# Binding-loop substitutions in an antibody against the Trp operon repressor homolog

Target, the bacterial Trp operon repressor homolog: MKPHWHKFLSLCLKAKNQTELSQLLDCFLTIEEKNDIADRYTIIQELLKEKLTQRDIALKYHVSIAKITRGSNALKSLSDNTIQFLKKNMVS

Starting design, an antibody Fv with heavy chain (H:) and light chain (L:): VH: QVQLQQSGAELMKPGASVKISCKATGYSFTSYSMAWVKQRPGHGLEWIGEIFQSSGGTNYNEKFKGKATFTADTSSNTAYMQLSSLTSEDSAVYYCARSSRHQQGLAYWGQGTTLTVSS VL: DIQMTQTTSSLSASLGDRVTISCRASQDIEKILNWYQQKPDGTVKLLIYYANKLQSGVPSRFSGSGSGTDYSLTISNLEQEDIATYFCQQAASLRLTFGGGTKLEIK

All structures and binding effects described here are computed; none has been measured. Residues are numbered sequentially along each chain.

## CDR-H2 and CDR-L3 around target R55

The first variant carries two CDR-H2 substitutions, F to L at position H:52 and T to K at position H:58. Its predicted binding is weaker than that of the starting design, which therefore remains the parent sequence. In the parent, H:F52 lies against target R55, D56 and L59, while H:T58 only brushes L59. The variant's modelled interface is too uncertain to show what replaces these contacts. Leucine is greasy like phenylalanine but lacks its flat aromatic ring, which may be part of the loss; the share due to H:T58K cannot be separated.

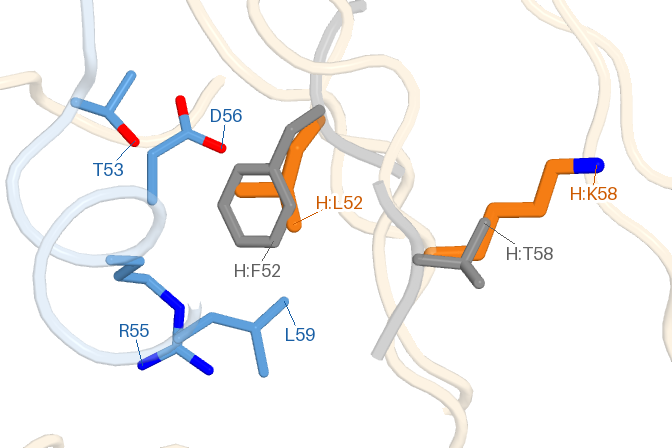
Close-up of H:F52L and H:T58K with target T53, R55, D56 and L59; the old side chains are gray, the new ones orange and the target's residues blue. Dashes in these pictures mark polar contacts in a single prediction; some don't hold up in repeat predictions, and the text doesn't count them.

The next variant pairs H to N at position H:102, in CDR-H3, with L to I at position L:96, in CDR-L3. Predicted binding is stronger, and both substitutions enter the parent sequence. H:H102 makes a hydrogen bond through its backbone to target Q54; H:N102 merely grazes that residue. L:I96 keeps the packing on target R55 that L:L96 had, as expected from two greasy side chains of equal size. One contact is weakened and the other preserved, so the contacts do not explain the gain.

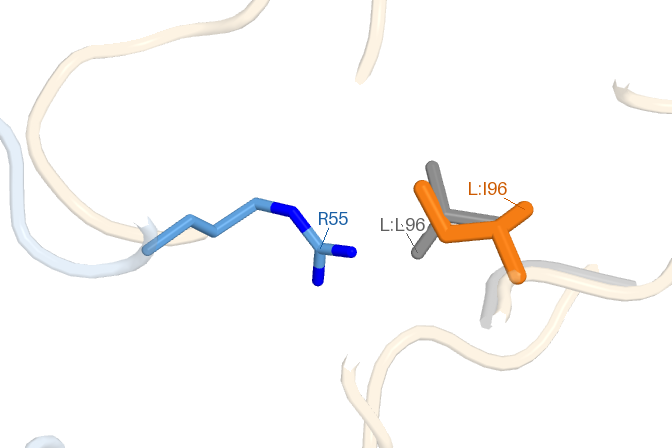
Close-up of L:L96I beside target R55.

Two serines come next: F to S at position H:52 and I to S at position L:96. The variant is predicted to bind much more weakly, and the parent sequence is unchanged. Before the substitutions, H:F52 covers target R55, D56 and L59, and L:I96 rests on R55 from the light-chain side. No dependable contacts can be read for either serine. Serine is small and polar, so it probably cannot fill the space or supply the nonpolar surface of the residues it replaces. Because both positions change at once, the damage cannot be divided between them.

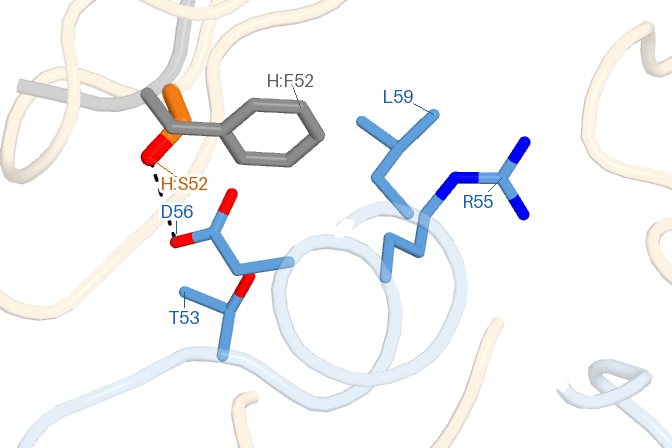
Close-up of H:F52S with target T53, R55, D56 and L59.

## Heavy-chain loops along target E50 to D56

Here the substitutions are S to E at position H:31, in CDR-H1, and S to E at position H:55, in CDR-H2. Predicted binding becomes much weaker, so the variant is set aside. H:S31 has only a light contact with target T53, whereas H:S55 hydrogen-bonds to target D56. The modelled position of the variant is not reliable enough to assign new contacts. Glutamate at H:55 would bring a negative charge towards the negative D56, and repulsion there is a likely contributor. The pairing leaves the effect of H:S31E open.

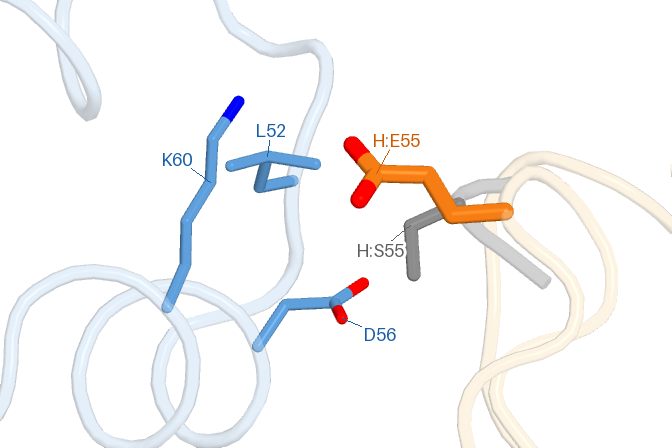
Close-up of H:S55E with target L52, D56 and K60.

In the following variant, R becomes I at position H:101, in CDR-H3, and A becomes I at position L:92, in CDR-L3. It has much weaker predicted binding and does not replace the parent sequence. The side chain of H:R101 hydrogen-bonds to the backbone of target E50 and L52, and its own backbone bonds to that of Q54. L:A92 just touches target I65. The new interface is not confidently modelled. Isoleucine's side chain has no polar group, so it cannot replace the arginine's hydrogen bonds; this probably matters, though L:A92I may also contribute.

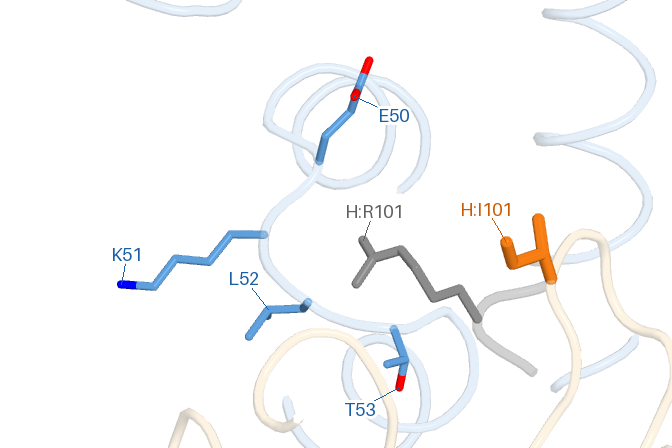
Close-up of H:R101I with target E50, K51, L52 and T53, the variant laid onto the earlier design's pose.

Two CDR-H2 positions change together in the next variant: S to Y at position H:54 and G to L at position H:57. Predicted binding is stronger, and the pair joins the parent sequence. H:S54 makes only slight contact with target K51, L52 and D56, and H:G57 has no lasting contact at all. After substitution, H:Y54 packs against K51 and L52, while H:L57 packs against L59 and K60. The larger side chains cover more of the target, a reasonable explanation for the gain, but the two contributions are not isolated.

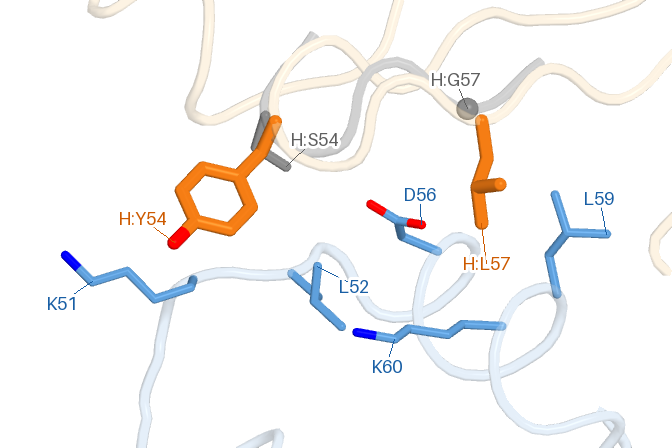
Close-up of H:S54Y and H:G57L with target K51, L52, D56, L59 and K60.

A CDR-H1 substitution, Y to P at position H:32, is then combined with A to S at position L:92. The parent sequence is retained, because the variant's predicted binding is much weaker. H:Y32 brushes target T53, and H:P32 makes no steady contact; L:S92 touches I65 as lightly as L:A92 did. The larger changes lie elsewhere. H:R101 loses its side-chain hydrogen bonds to the backbone of K51 and L52 and its backbone bond to Q54, and instead packs on E50 and L52. H:N102 gains a backbone hydrogen bond to Q54. The disturbed arginine contacts probably account for more of the loss than the slight direct contact of H:Y32.

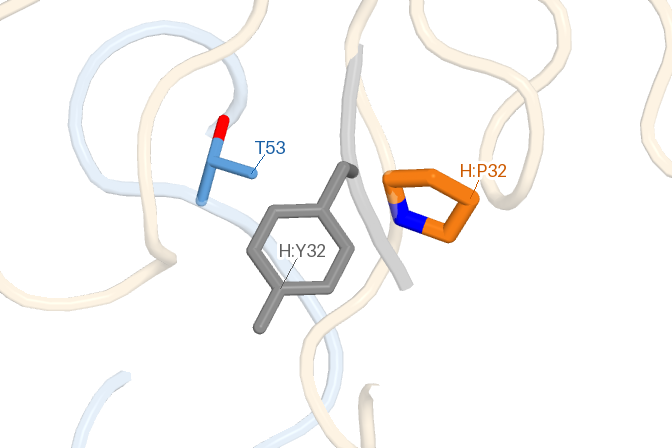
Close-up of H:Y32P beside target T53.

Next, two aromatic residues in CDR-H2 are exchanged in kind: F to Y at position H:52 and Y to F at position H:54. The outcome is weaker predicted binding, and neither substitution is kept. H:Y52 still packs on target R55, D56 and L59, and H:F54 still packs on K51 and L52. The listed contacts are therefore the same before and after and do not explain the loss. The swap moves one hydroxyl group from position 54 to position 52, but the pair does not show which change matters.

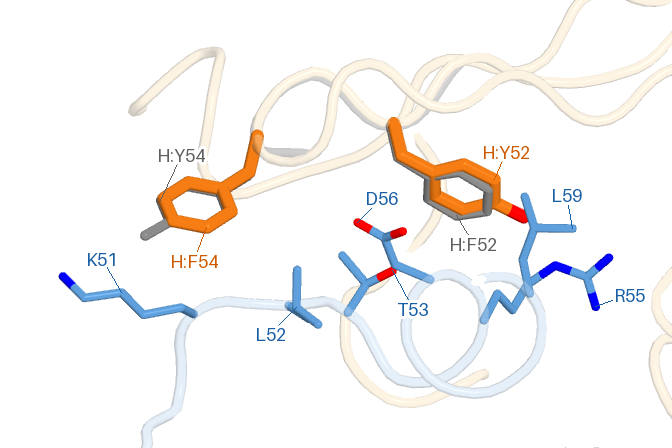
Close-up of H:F52Y and H:Y54F with target K51, L52, T53, R55, D56 and L59.

Position H:101 changes again, now from R to N, alongside S to N at position L:93 in CDR-L3. Much weaker binding is predicted, and the parent sequence stands. H:R101 holds the backbone of target E50, K51 and L52 through its side chain and bonds to Q54 through its backbone. H:N101 packs on Q54 instead, without those hydrogen bonds. H:Q103 also loses its packing on Q54 and I65. L:N93 keeps the backbone hydrogen bond to R55 made by L:S93. Asparagine is polar but much shorter than arginine, so insufficient reach is a plausible reason for the lost bonds.

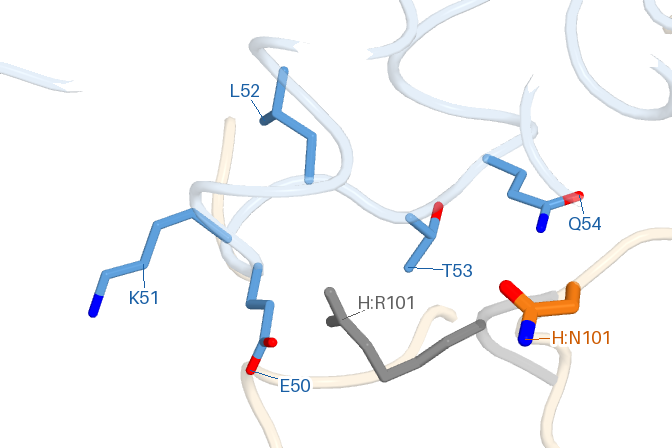
Close-up of H:R101N with target E50, K51, L52, T53 and Q54.

The next pair consists of S to L at position H:31 and R to I at position H:101. This variant, too, has much weaker predicted binding and is not carried forward. H:L31 makes only glancing contact with target E50 and T53, little more than H:S31 did with T53. H:I101 retains the backbone-to-backbone hydrogen bond with Q54 but loses every side-chain hydrogen bond to E50, K51 and L52. With the backbone bond intact, the missing side-chain bonds are the likeliest reason for the fall, although H:S31L is also present.

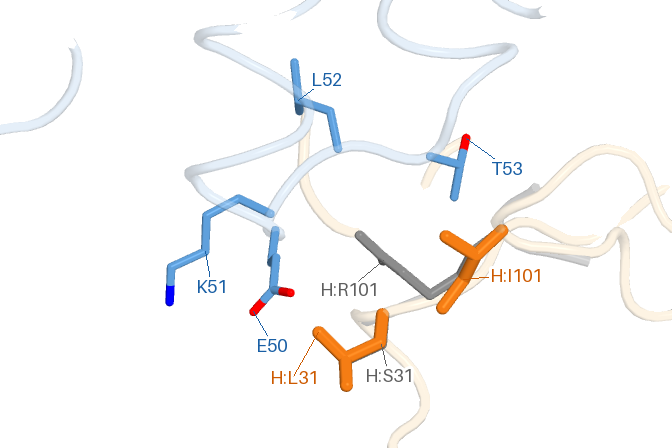
Close-up of H:R101I and H:S31L with target E50, K51, L52 and T53.

## CDR-H3 and the light chain facing the helix

Three substitutions now come together: S to E at position H:99, in CDR-H3, and S to T at position L:93 and R to L at position L:95, both in CDR-L3. Predicted binding is stronger, and all three are carried forward. H:S99 has no steady target contact, whereas H:E99 forms a salt bridge with target R55. L:T93 preserves the backbone hydrogen bond to R55, and L:L95 touches R55 as slightly as L:R95 did. Some contacts disappear: H:E50 no longer packs on R55, H:R101 loses its bond to the K51 backbone, and H:Q103 no longer packs on I65. A more negative surrounding for the positive R55 may outweigh these losses, but no single substitution can be credited.

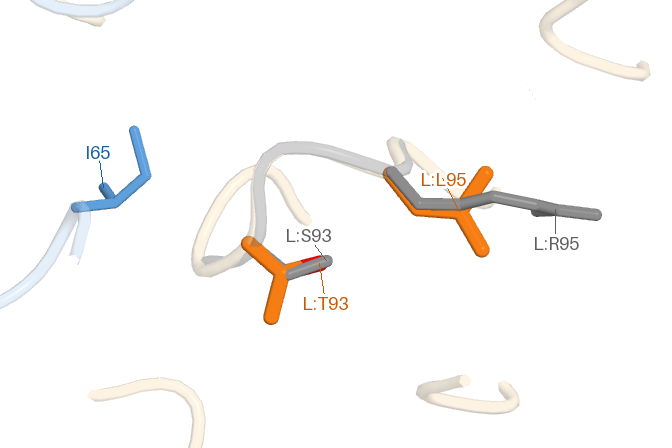
Close-up of L:S93T and L:R95L with target I65.

The next variant combines Y to F at position H:54 with E to D at position H:99. Predicted binding is about the same, so the parent sequence is left as it was. H:F54 packs on target K51 and L52 just as H:Y54 does, and H:D99 keeps the salt bridge to R55. Both replacements preserve the main character of the original, aromatic in one case and negatively charged in the other. H:Q103, however, loses its hydrogen bonds to Q54 and T69 and its packing on Q54; the contacts do not show why this carries no visible cost.

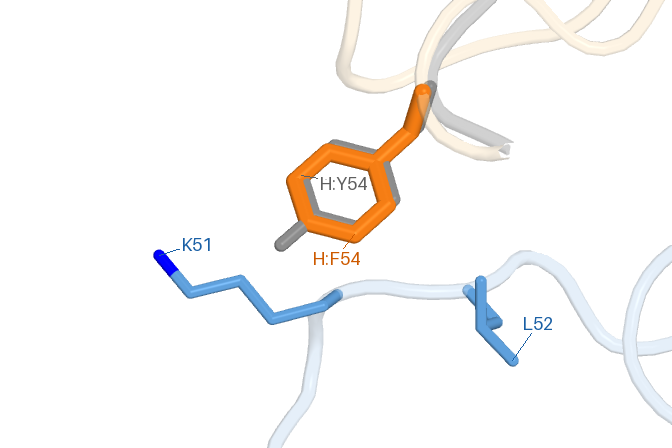
Close-up of H:Y54F with target K51 and L52.

Three heavy-chain positions change in the variant that follows: E to W at position H:50, S to N at position H:55 and R to L at position H:101. Its predicted binding is much weaker, and the parent sequence remains in place. H:E50 forms a salt bridge with target R55, H:S55 hydrogen-bonds to D56, and H:R101 combines packing on T53 with hydrogen bonds to E50, L52 and Q54. The variant's own contacts cannot be read with confidence. Neither tryptophan nor leucine has the charge of the residue it replaces, so lost polar contacts may explain much of the drop. The separate effects remain unknown.

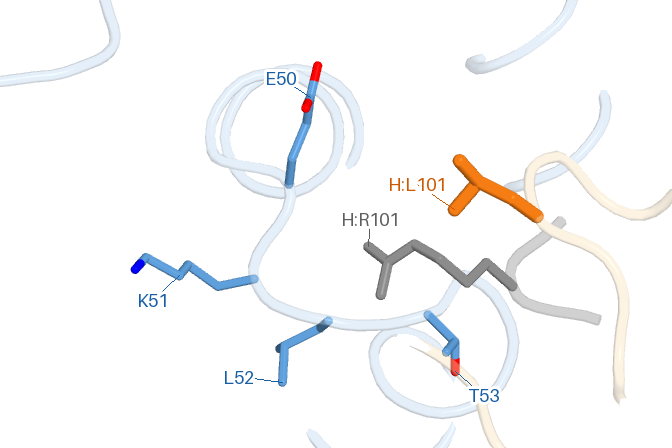
Close-up of H:R101L with target E50, K51, L52 and T53.

R to N at position H:101 returns with a new partner, L to P at position L:94 in CDR-L3. Predicted binding is weaker, and the variant is not adopted. H:N101 has no steady contact with the target. L:P94 keeps the backbone hydrogen bond to R55 and the packing on L59, but loses A58. Nearby, the H:E99 salt bridge to R55, the H:L57 contact with K60 and the H:Q103 hydrogen bond to Q54 all vanish. H:E50 packing on R55, H:N59 packing on L59 and an H:N102 backbone hydrogen bond to Q54 appear. The loss of the long, charged arginine is a likely cause, with L:L94P a possible second.

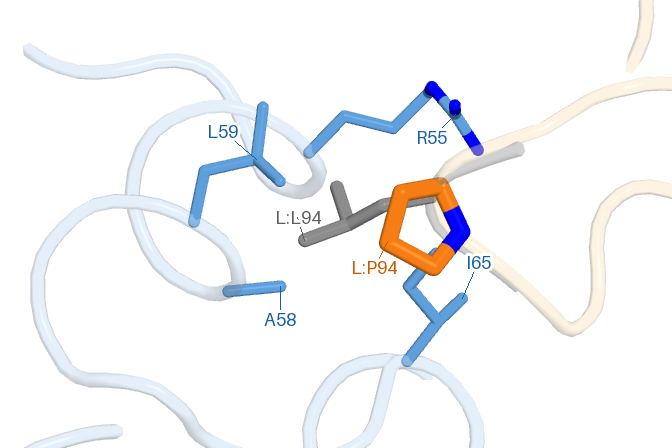
Close-up of L:L94P with target R55, A58, L59 and I65.

Two light-chain substitutions are tried next, Y to H at position L:50, in CDR-L2, and L to I at position L:94. They leave predicted binding essentially unchanged, and the parent sequence is kept. L:Y50 barely reaches target T69, and L:H50 has no steady contact. L:I94 retains the backbone hydrogen bond to R55 and the packing on L59 while giving up A58; H:N59 gains packing on L59. Isoleucine matches leucine in size and greasiness, which fits the small effect.

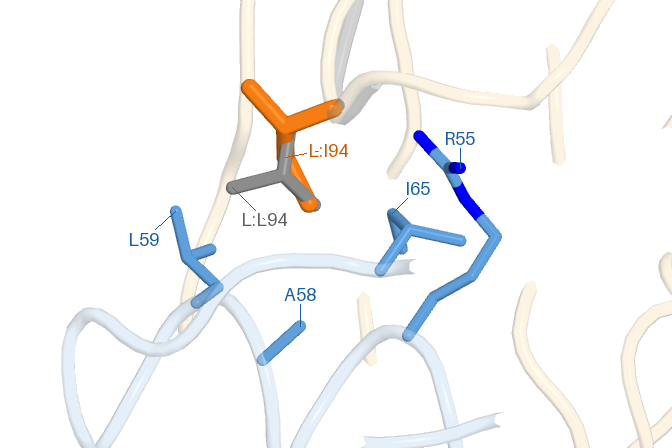
Close-up of L:L94I with target R55, A58, L59 and I65.

## CDR-L1 and the center of CDR-H2

The next variant joins S to G at position H:33, in CDR-H1, with E to I at position L:30, in CDR-L1. Predicted binding is stronger, and both substitutions pass into the parent sequence. H:G33 touches target T53 as lightly as H:S33 did. L:E30 gives up a salt bridge with R70, and L:I30 packs on A66 instead. H:N59 now packs on L59, H:R101 regains its bond to the K51 backbone, and H:Q103 again packs on I65, although the H:E99 salt bridge to R55 is lost. Contact between nonpolar L:I30 and nonpolar A66 may help, but the pair does not isolate it.

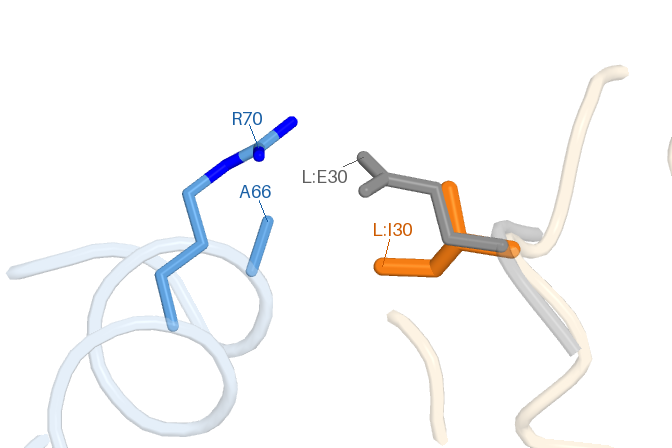
Close-up of L:E30I with target A66 and R70.

Finally, F to K at position H:52 is combined with L to Q at position H:57. The result is much weaker predicted binding, and the parent sequence does not change. H:F52 packs on target R55, D56 and L59, and H:L57 packs on L59 and K60. Neither replacement has a trustworthy modelled position. Both exchange a greasy side chain for a polar one, which probably costs nonpolar contact around L59.

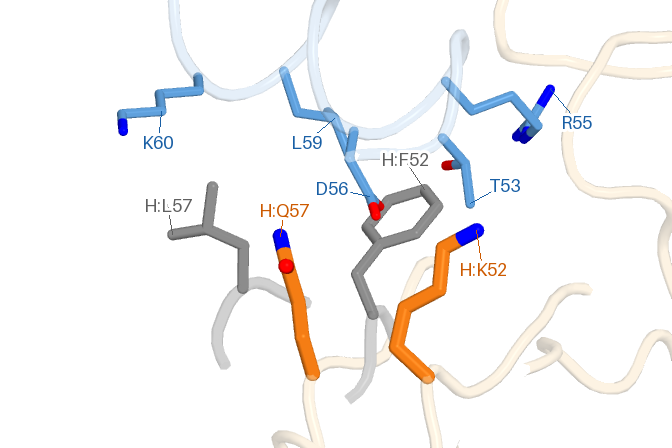
Close-up of H:F52K and H:L57Q with target T53, R55, D56, L59 and K60.

The best design is thus the parent sequence established by H:S33G and L:E30I, with all the earlier retained substitutions. Its predicted binding is much stronger than that of the starting design.

Final design: VH: QVQLQQSGAELMKPGASVKISCKATGYSFTSYGMAWVKQRPGHGLEWIGEIFQYSGLTNYNEKFKGKATFTADTSSNTAYMQLSSLTSEDSAVYYCARESRNQQGLAYWGQGTTLTVSS VL: DIQMTQTTSSLSASLGDRVTISCRASQDIIKILNWYQQKPDGTVKLLIYYANKLQSGVPSRFSGSGSGTDYSLTISNLEQEDIATYFCQQAATLLITFGGGTKLEIK

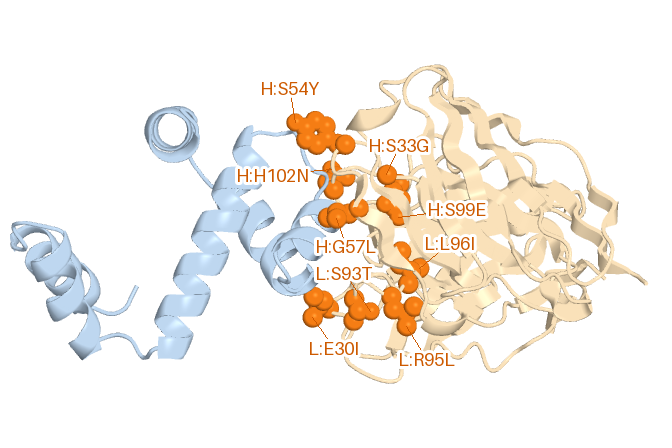
The whole final complex, with the target pale blue, the binder pale orange and the side chains that differ from the start shown as orange spheres.

## What this target wants from a binder

The predictions favor a heavy chain that grips target E50 to Q54 and packs over R55, D56 and L59. At H:101 they favor arginine, whose side chain bonds to the target's backbone. Isoleucine, asparagine and leucine there all accompany weaker predicted binding, usually by a large margin, though always with other substitutions. Phenylalanine is favored at H:52: leucine, serine, tyrosine and lysine all appear in weaker variants, again never alone.

Around that core, the predictions favor an aromatic residue at H:54, where tyrosine and phenylalanine can perform alike, and a greasy one at H:57. Small, polar serine suits H:55 beside D56; added negative charge there is best avoided. An acid at H:50 suits positive R55. One at H:99 may also help, but its salt bridge is absent from the final model, so that lesson is less certain.

On the light chain, the predictions favor greasy residues at L:94 and L:96, with leucine and isoleucine both usable. L:93 can be serine or threonine while its backbone still bonds to R55. Isoleucine at L:30 looks useful near A66, and L:50 appears tolerant. The main things to avoid are losing the arginine at H:101 and placing small or polar side chains where the interface is greasy.